The starting design is a 70-residue minibinder that rests its first and third helices and its C-terminal tail against an HTH domain-containing protein from Aquimarina.

The target sequence, which may be one domain of that protein, is: MNAALKQIRLIKRIDRLIRLKATGSPIEFASKLDISKATLHRTILAMKELDAPIIFDIKSNSYLYLNEVIFKFGFHANTSSDYNLDTKPRYKRKKIKKNIPVPKNETGMF

The starting binder sequence is: SPEALRRFAAHLEKMAARVRRLGNPDIQRRYRELKARVARHRAGRPSAEEIRRTRQEFVALSNEVDPPPQ

In silico complex, binder last:
Amino acid sequence: MNAALKQIRLIKRIDRLIRLKATGSPIEFASKLDISKATLHRTILAMKELDAPIIFDIKSNSYLYLNEVIFKFGFHANTSSDYNLDTKPRYKRKKIKKNIPVPKNETGMF
Amino acid sequence: SPEALRRFAAHLEKMAARVRRLGNPDIQRRYRELKARVARHRAGRPSAEEIRRTRQEFVALSNEVDPPPQ
């Protein structure tokens, strides 16, 4: 398996266990993942560089996310919000003559 | 988001006793600055980038105040 895909799959496993507050201490977490503590540490640092707000909580003996985040990776065919026109109940705001200020390039930093 | 800022404020309160017990002037200064910044964000309209920078400092401080055990 490609080394990059191995890392992405490892990050997904880490993300799931952090969300469940089911990691344990660093040595327990590395054991659950069948990796070294060094690999875990390096991977958690990489996740933090990607803005994952990972902290350690002593009471639960687990890593956790400081606030709600989503890890999404892959190609997505479209956004899922186009059917929610009614949730913006301004029925008279149909004519936006301005160019839509879509941030065309700011979201593709990798 | 207001929810992220509420969680930041809650975690700052959980840190307060540990920050005092450590007695480290650099950690105490960073804690005070972070607390003030979170209060300003809650009172205003911070950009996403401002929130991201505050979150990153929060994570760094938390790792020093409450490091994972060995």

On binder helix 1, A4, R7, F8 and H11 lie along a target surface formed by I55, Y65, L66 and N67, and K14 makes a salt bridge with target D57. On helix 3, R52 and Q56 meet target D51, while R55, F58, V59 and S62 together cover target K48, P53, I55 and L66. In the tail, D66 touches target I58, and P68 and P69 sit against the patch formed by target P26, F56 and Y63. All structures and binding outcomes described here are predicted by computation, and none has been measured. Each design mutates the incumbent, meaning the best binder so far.

The first design, Q56→K in helix 3, improves predicted binding. The glutamine's hydrogen bond to target D51 becomes a salt bridge from the lysine, and pairing a full positive charge with this acidic loop residue is the likely benefit. K56 is carried forward.

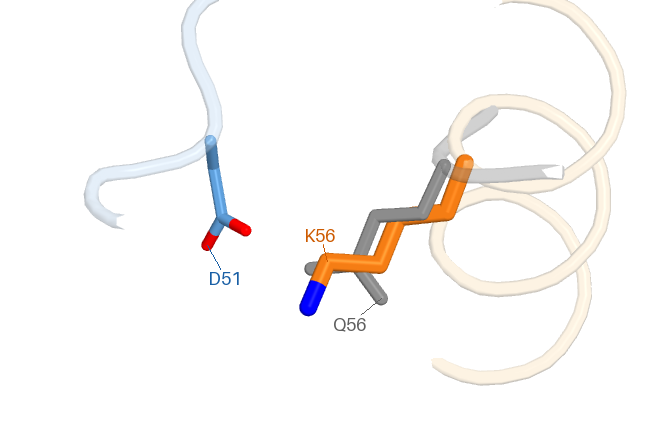
Binder Q56→K beside target D51, with the old side chain gray, the new one orange and target residues blue, as in all close-ups. Throughout, dashed lines are the polar contacts of just the one model drawn; the text counts only contacts that most of the models share.

One helical turn earlier, R52→E is predicted to be very harmful. The arginine forms a salt bridge with target D51, whereas the glutamate variant cannot be placed on the target with confidence. Reversing the charge presumably turns an attraction into a repulsion, and the incumbent keeps R52.

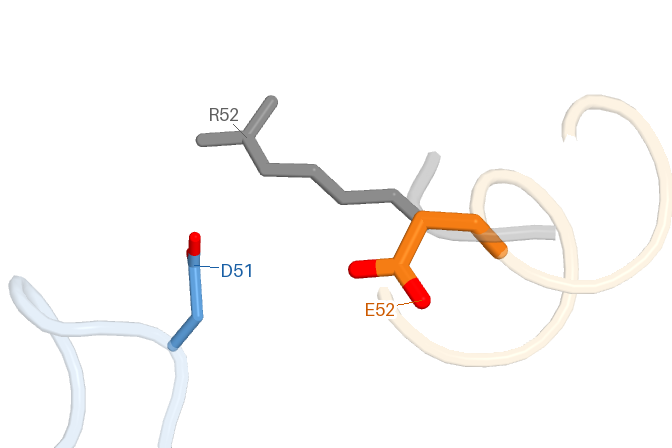
Binder R52→E, shown with target D51.

With P68→D in the tail, predicted binding is greatly reduced. The proline lies against target P26, F56 and Y63, and its replacement leaves no reliable model of the complex. Proline rings stack well on aromatic side chains, so a charged aspartate is probably a poor partner for this largely nonpolar patch.

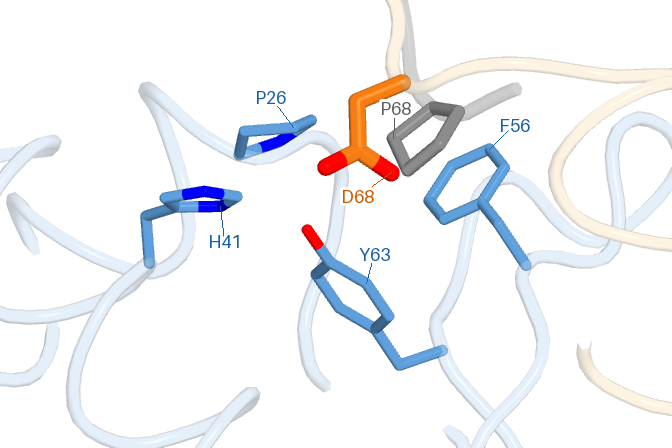
Binder P68→D overlaid on the incumbent's pose, with target P26, H41, F56 and Y63.

V59→R in helix 3 also sharply reduces predicted binding. The valine contacts target K48 and P53, but with arginine the binder's position becomes uncertain. A long, charged side chain may not fit where a compact nonpolar one does, and it would bring positive charge close to the target lysine.

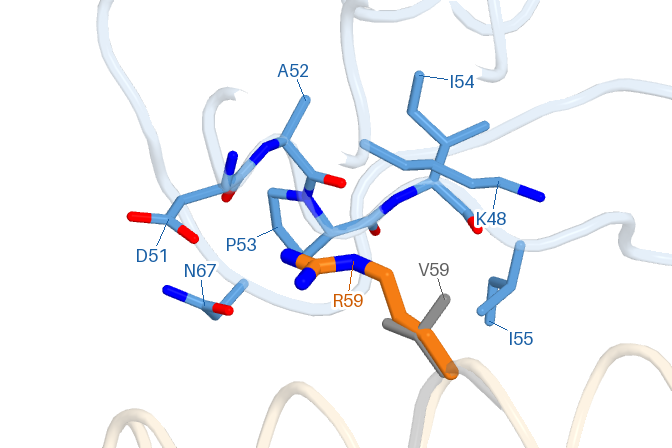
Binder V59→R overlaid on the incumbent's pose, among target K48, D51, A52, P53, I54, I55 and N67.

The next design, R55→F in helix 3, is predicted to do substantial harm. The arginine leans on target P53, and although an aromatic ring could in principle pair with a proline, no dependable binding mode emerges. The site may need arginine's flexibility or its charge, given that target D51 is nearby.

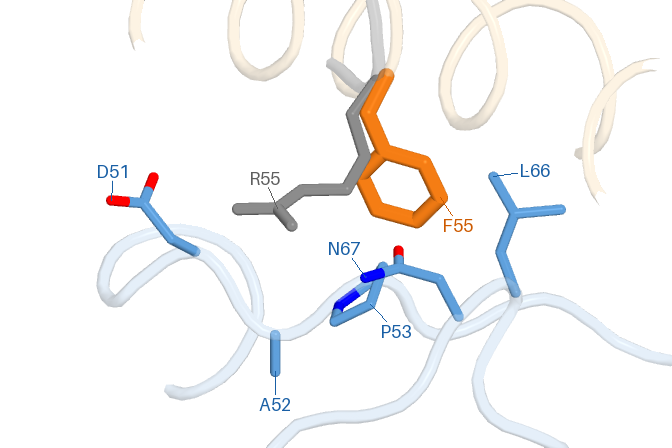
Binder R55→F overlaid on the incumbent's pose, with target D51, A52, P53, L66 and N67.

Predicted binding falls steeply with the tail mutation P68→F. The proline's fit against target P26, F56 and Y63 gives way to a complex that cannot be modelled confidently. Phenylalanine is nonpolar too, which suggests that the compact shape of proline, or its restraint on the backbone, matters beyond hydrophobicity.

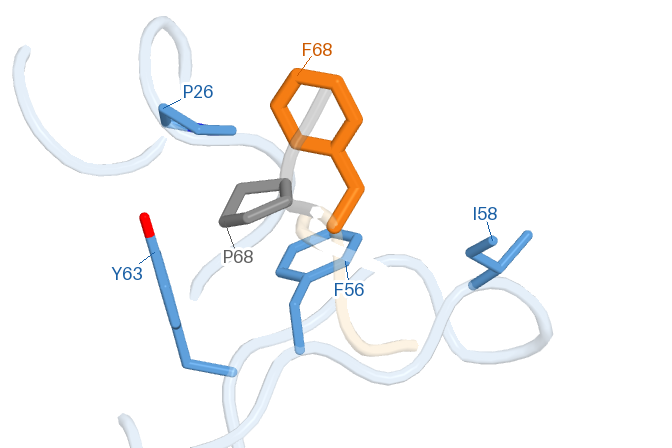
Binder P68→F overlaid on the incumbent's pose, with target P26, F56, I58 and Y63.

V59→D is predicted to be strongly harmful. Without the valine against target K48 and P53, the binder again finds no well-defined position. Aspartate might have paired with the lysine, but the cost of partly burying a charge plausibly outweighs any such attraction. The incumbent still carries only Q56→K.

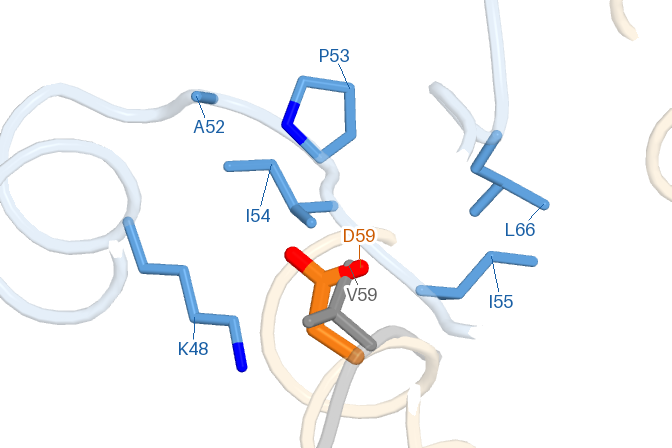
Binder V59→D overlaid on the incumbent's pose, among target K48, A52, P53, I54, I55 and L66.

F58→L in helix 3 greatly improves predicted binding. Both side chains contact target L66, and the differences lie elsewhere. Binder R55 gains a hydrogen bond to the backbone of target D51 and binder V59 reaches target I55, while binder R7 loses its hydrogen bond to the backbone of target Y65. The smaller leucine may let helix 3 settle more snugly, and this design becomes the incumbent.

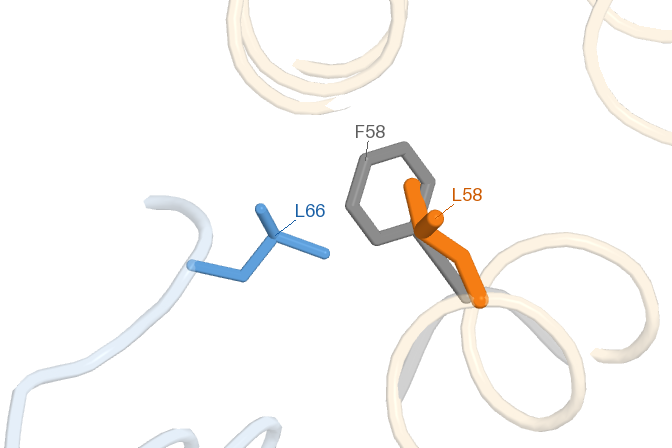
Binder F58→L beside target L66.

At the neighbouring position, V59→L reduces predicted binding. The valine touches target P53 and I55, whereas leucine retains only P53. Binder R7 picks up target L66, but binder F8 loses target N67 and binder R55 loses its hydrogen bond to the target D51 backbone. The longer side chain seems to disturb the seating of the helix, so V59 stays.

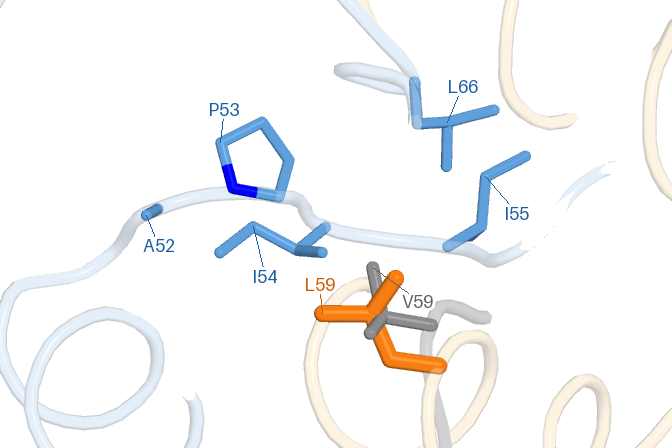
Binder V59→L, with target A52, P53, I54, I55 and L66.

In helix 1, F8→S causes a large drop in predicted binding. The phenylalanine covers target L66 and N67, while serine only grazes L66. The contacts of binder A4 with target N67 and binder H11 with target I55 also disappear, suggesting that the ring helps hold this stretch of helix against the target.

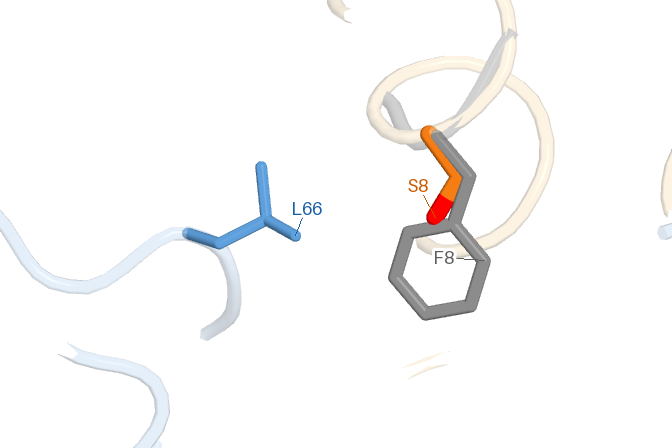
Binder F8→S near target L66, with the incumbent overlaid on the variant's pose.

E3→S, near the binder's N-terminus, leaves predicted binding essentially unchanged. The glutamate makes only marginal contact with target N67 and E68, and serine has no consistent partner. The position appears peripheral to the interface, and the mutation is not carried forward.

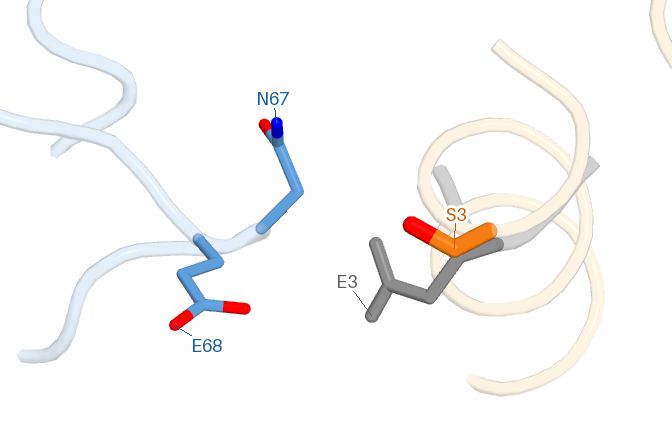
Binder E3→S, with target N67 and E68.

F8→V is predicted to be harmful. Valine scarcely reaches target L66, where the ring engages both L66 and N67. Binder H11 loses target I55 and binder L58 loses target L66, although binder R7 and R55 gain contact with L66 and R55 forms a hydrogen bond to target N67. The loss is milder than with serine, consistent with a need for nonpolar bulk that valine only partly meets.

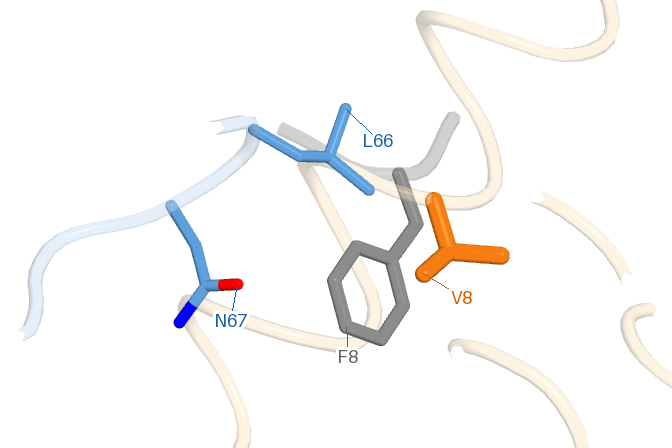
Binder F8→V, with target L66 and N67.

Back in the tail, P69→L greatly reduces predicted binding. The proline rests on target P26 and F56, whereas leucine merely brushes these residues and target S25. Despite its greater size, leucine probably lacks the ring shape and backbone rigidity that keep the tail close to this surface.

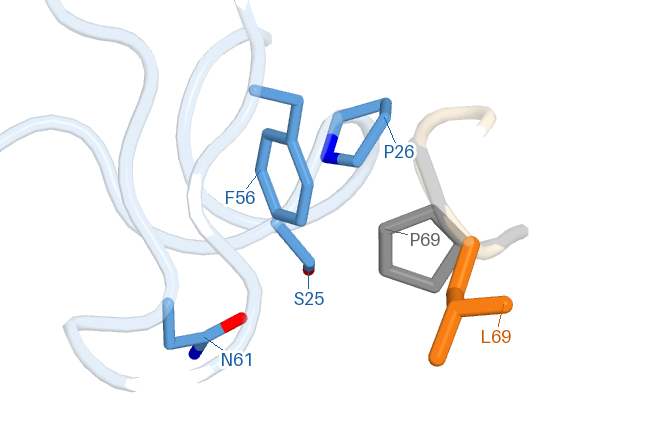
Binder P69→L, with target S25, P26, F56 and N61.

Predicted binding is improved by N63→A in helix 3. The asparagine skims target K48, I54, I55 and F56, and alanine keeps only a faint contact with K48. Binder V59 meanwhile shifts from target I55 to K48. These contacts do not clearly explain the gain, though alanine favors helices and removes a polar group with no firm partner. A63 joins K56 and L58 in the incumbent.

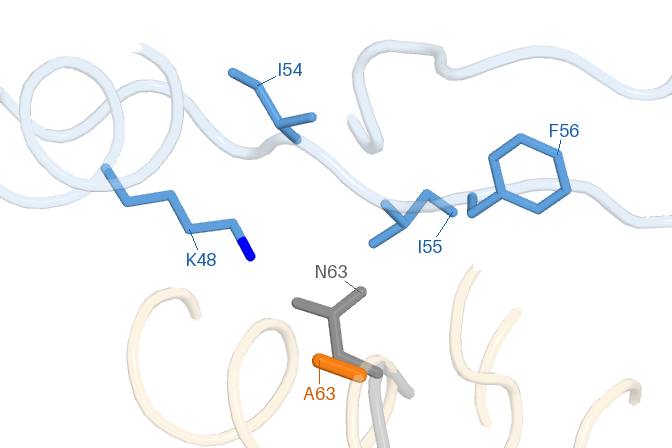
Binder N63→A, with target K48, I54, I55 and F56.

The tail mutation D66→P is predicted to be severely harmful. The aspartate lies against target I58, but the proline only glances off target T107. Binder P67 and P68 move onto target I58, and P68 leaves target P26 and F56. Binder R55 also trades its hydrogen bond to the target D51 backbone for a salt bridge with that residue. An extra proline appears to redirect the tail away from the aromatic patch.

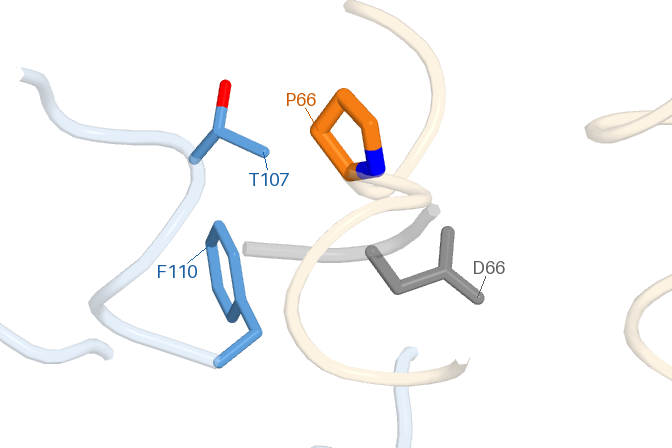
Binder D66→P near target T107 and F110, with the incumbent overlaid on the variant's pose.

V59→D, now made in the incumbent carrying L58 and A63, again reduces predicted binding sharply. The valine contacts target K48 and P53, and the aspartate variant has no trustworthy placement. The gains elsewhere in helix 3 apparently do not make a negative charge tolerable here.

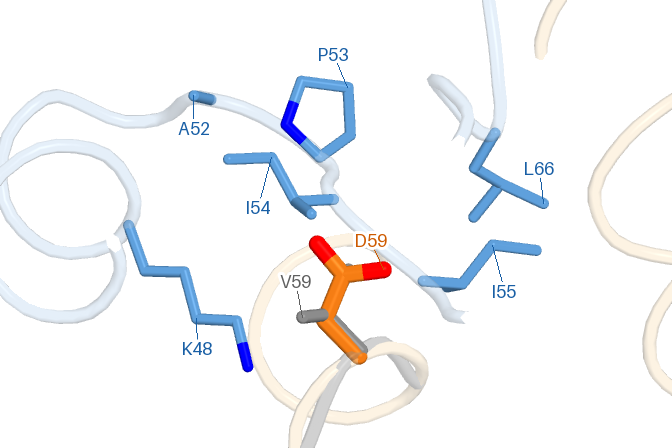
Binder V59→D overlaid on the current incumbent's pose, among target K48, A52, P53, I54, I55 and L66.

With P68→Y, predicted binding is much reduced. Tyrosine keeps the proline's contacts with target P26 and F56 and exchanges target Y63 for S25. However, binder P69 loses target P26 and F56, and binder P67 replaces D66 against target I58. A new salt bridge from binder R55 to target D51 does not compensate. The large ring seems to take up the surface that two prolines otherwise share.

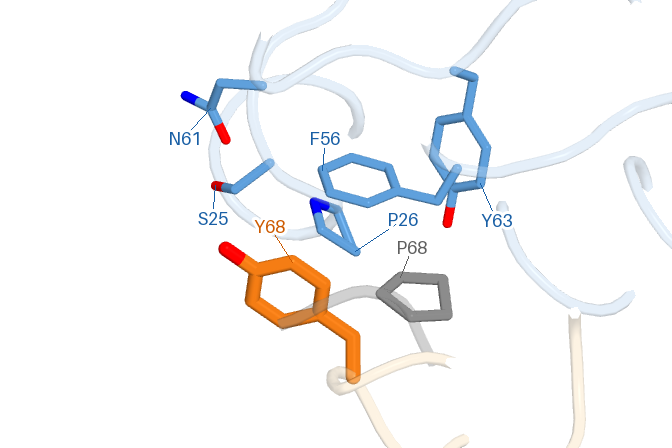
Binder P68→Y, with target S25, P26, F56, N61 and Y63.

R7→K in helix 1 is predicted to be harmless, with no clear gain. Lysine lies against target N67 just as arginine does, so either long, basic side chain appears adequate. The incumbent retains R7.

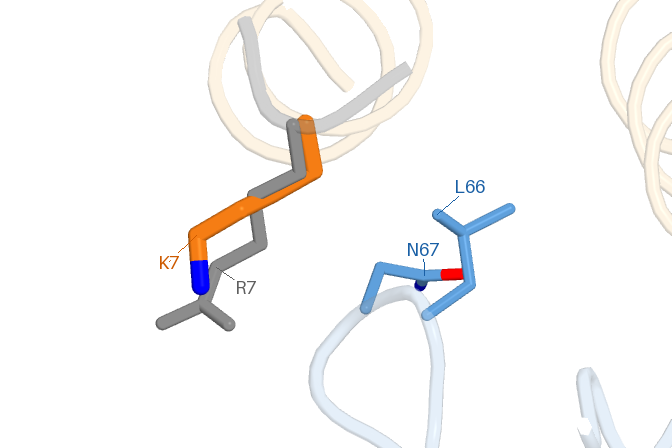
Binder R7→K, with target L66 and N67.

The best design of the series combines Q56→K, F58→L and N63→A. Its predicted binding is greatly improved over the start, and its interface is modelled with confidence.

Its sequence is: SPEALRRFAAHLEKMAARVRRLGNPDIQRRYRELKARVARHRAGRPSAEEIRRTRKELVALSAEVDPPPQ

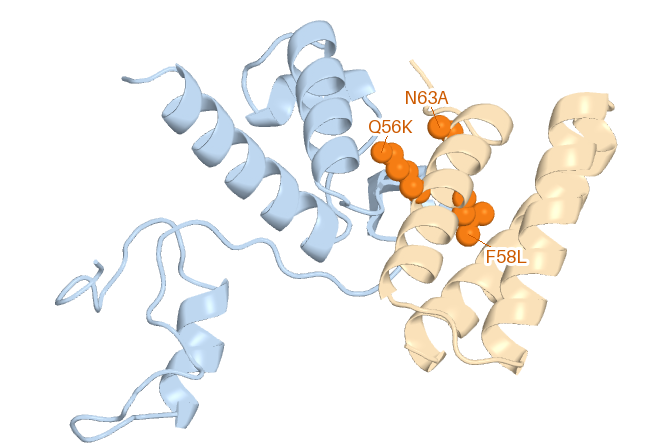
The final complex, with the target pale blue, the binder pale orange and the side chains of Q56→K, F58→L and N63→A as orange spheres.

The predictions favor a binder that meets each part of this target with a different chemistry. Near target D51 they favor basic residues: binder R52 supplies a salt bridge, and binder R55 hydrogen-bonds to the D51 backbone and to target N67 while resting on target P53. Lysine is also preferred to glutamine at binder position 56, although its salt bridge is not among the final design's contacts.

Along target P53, I55 and L66, the preference is for nonpolar side chains of matched size: a large ring at binder position 8, leucine over phenylalanine at 58, and compact valine at 59, with alanine nearby at 63. Against target P26, F56 and Y63, the predictions favor the binder prolines P68 and P69, preceded by D66 on target I58. Binder positions 3 and 7 tolerate the mutations tried.

The changes to avoid in the binder, as far as the predictions go, are an acid at 52, phenylalanine at 55, charge or extra length at 59, a small side chain at 8, an added proline at 66, and replacement of the proline at either 68 or 69.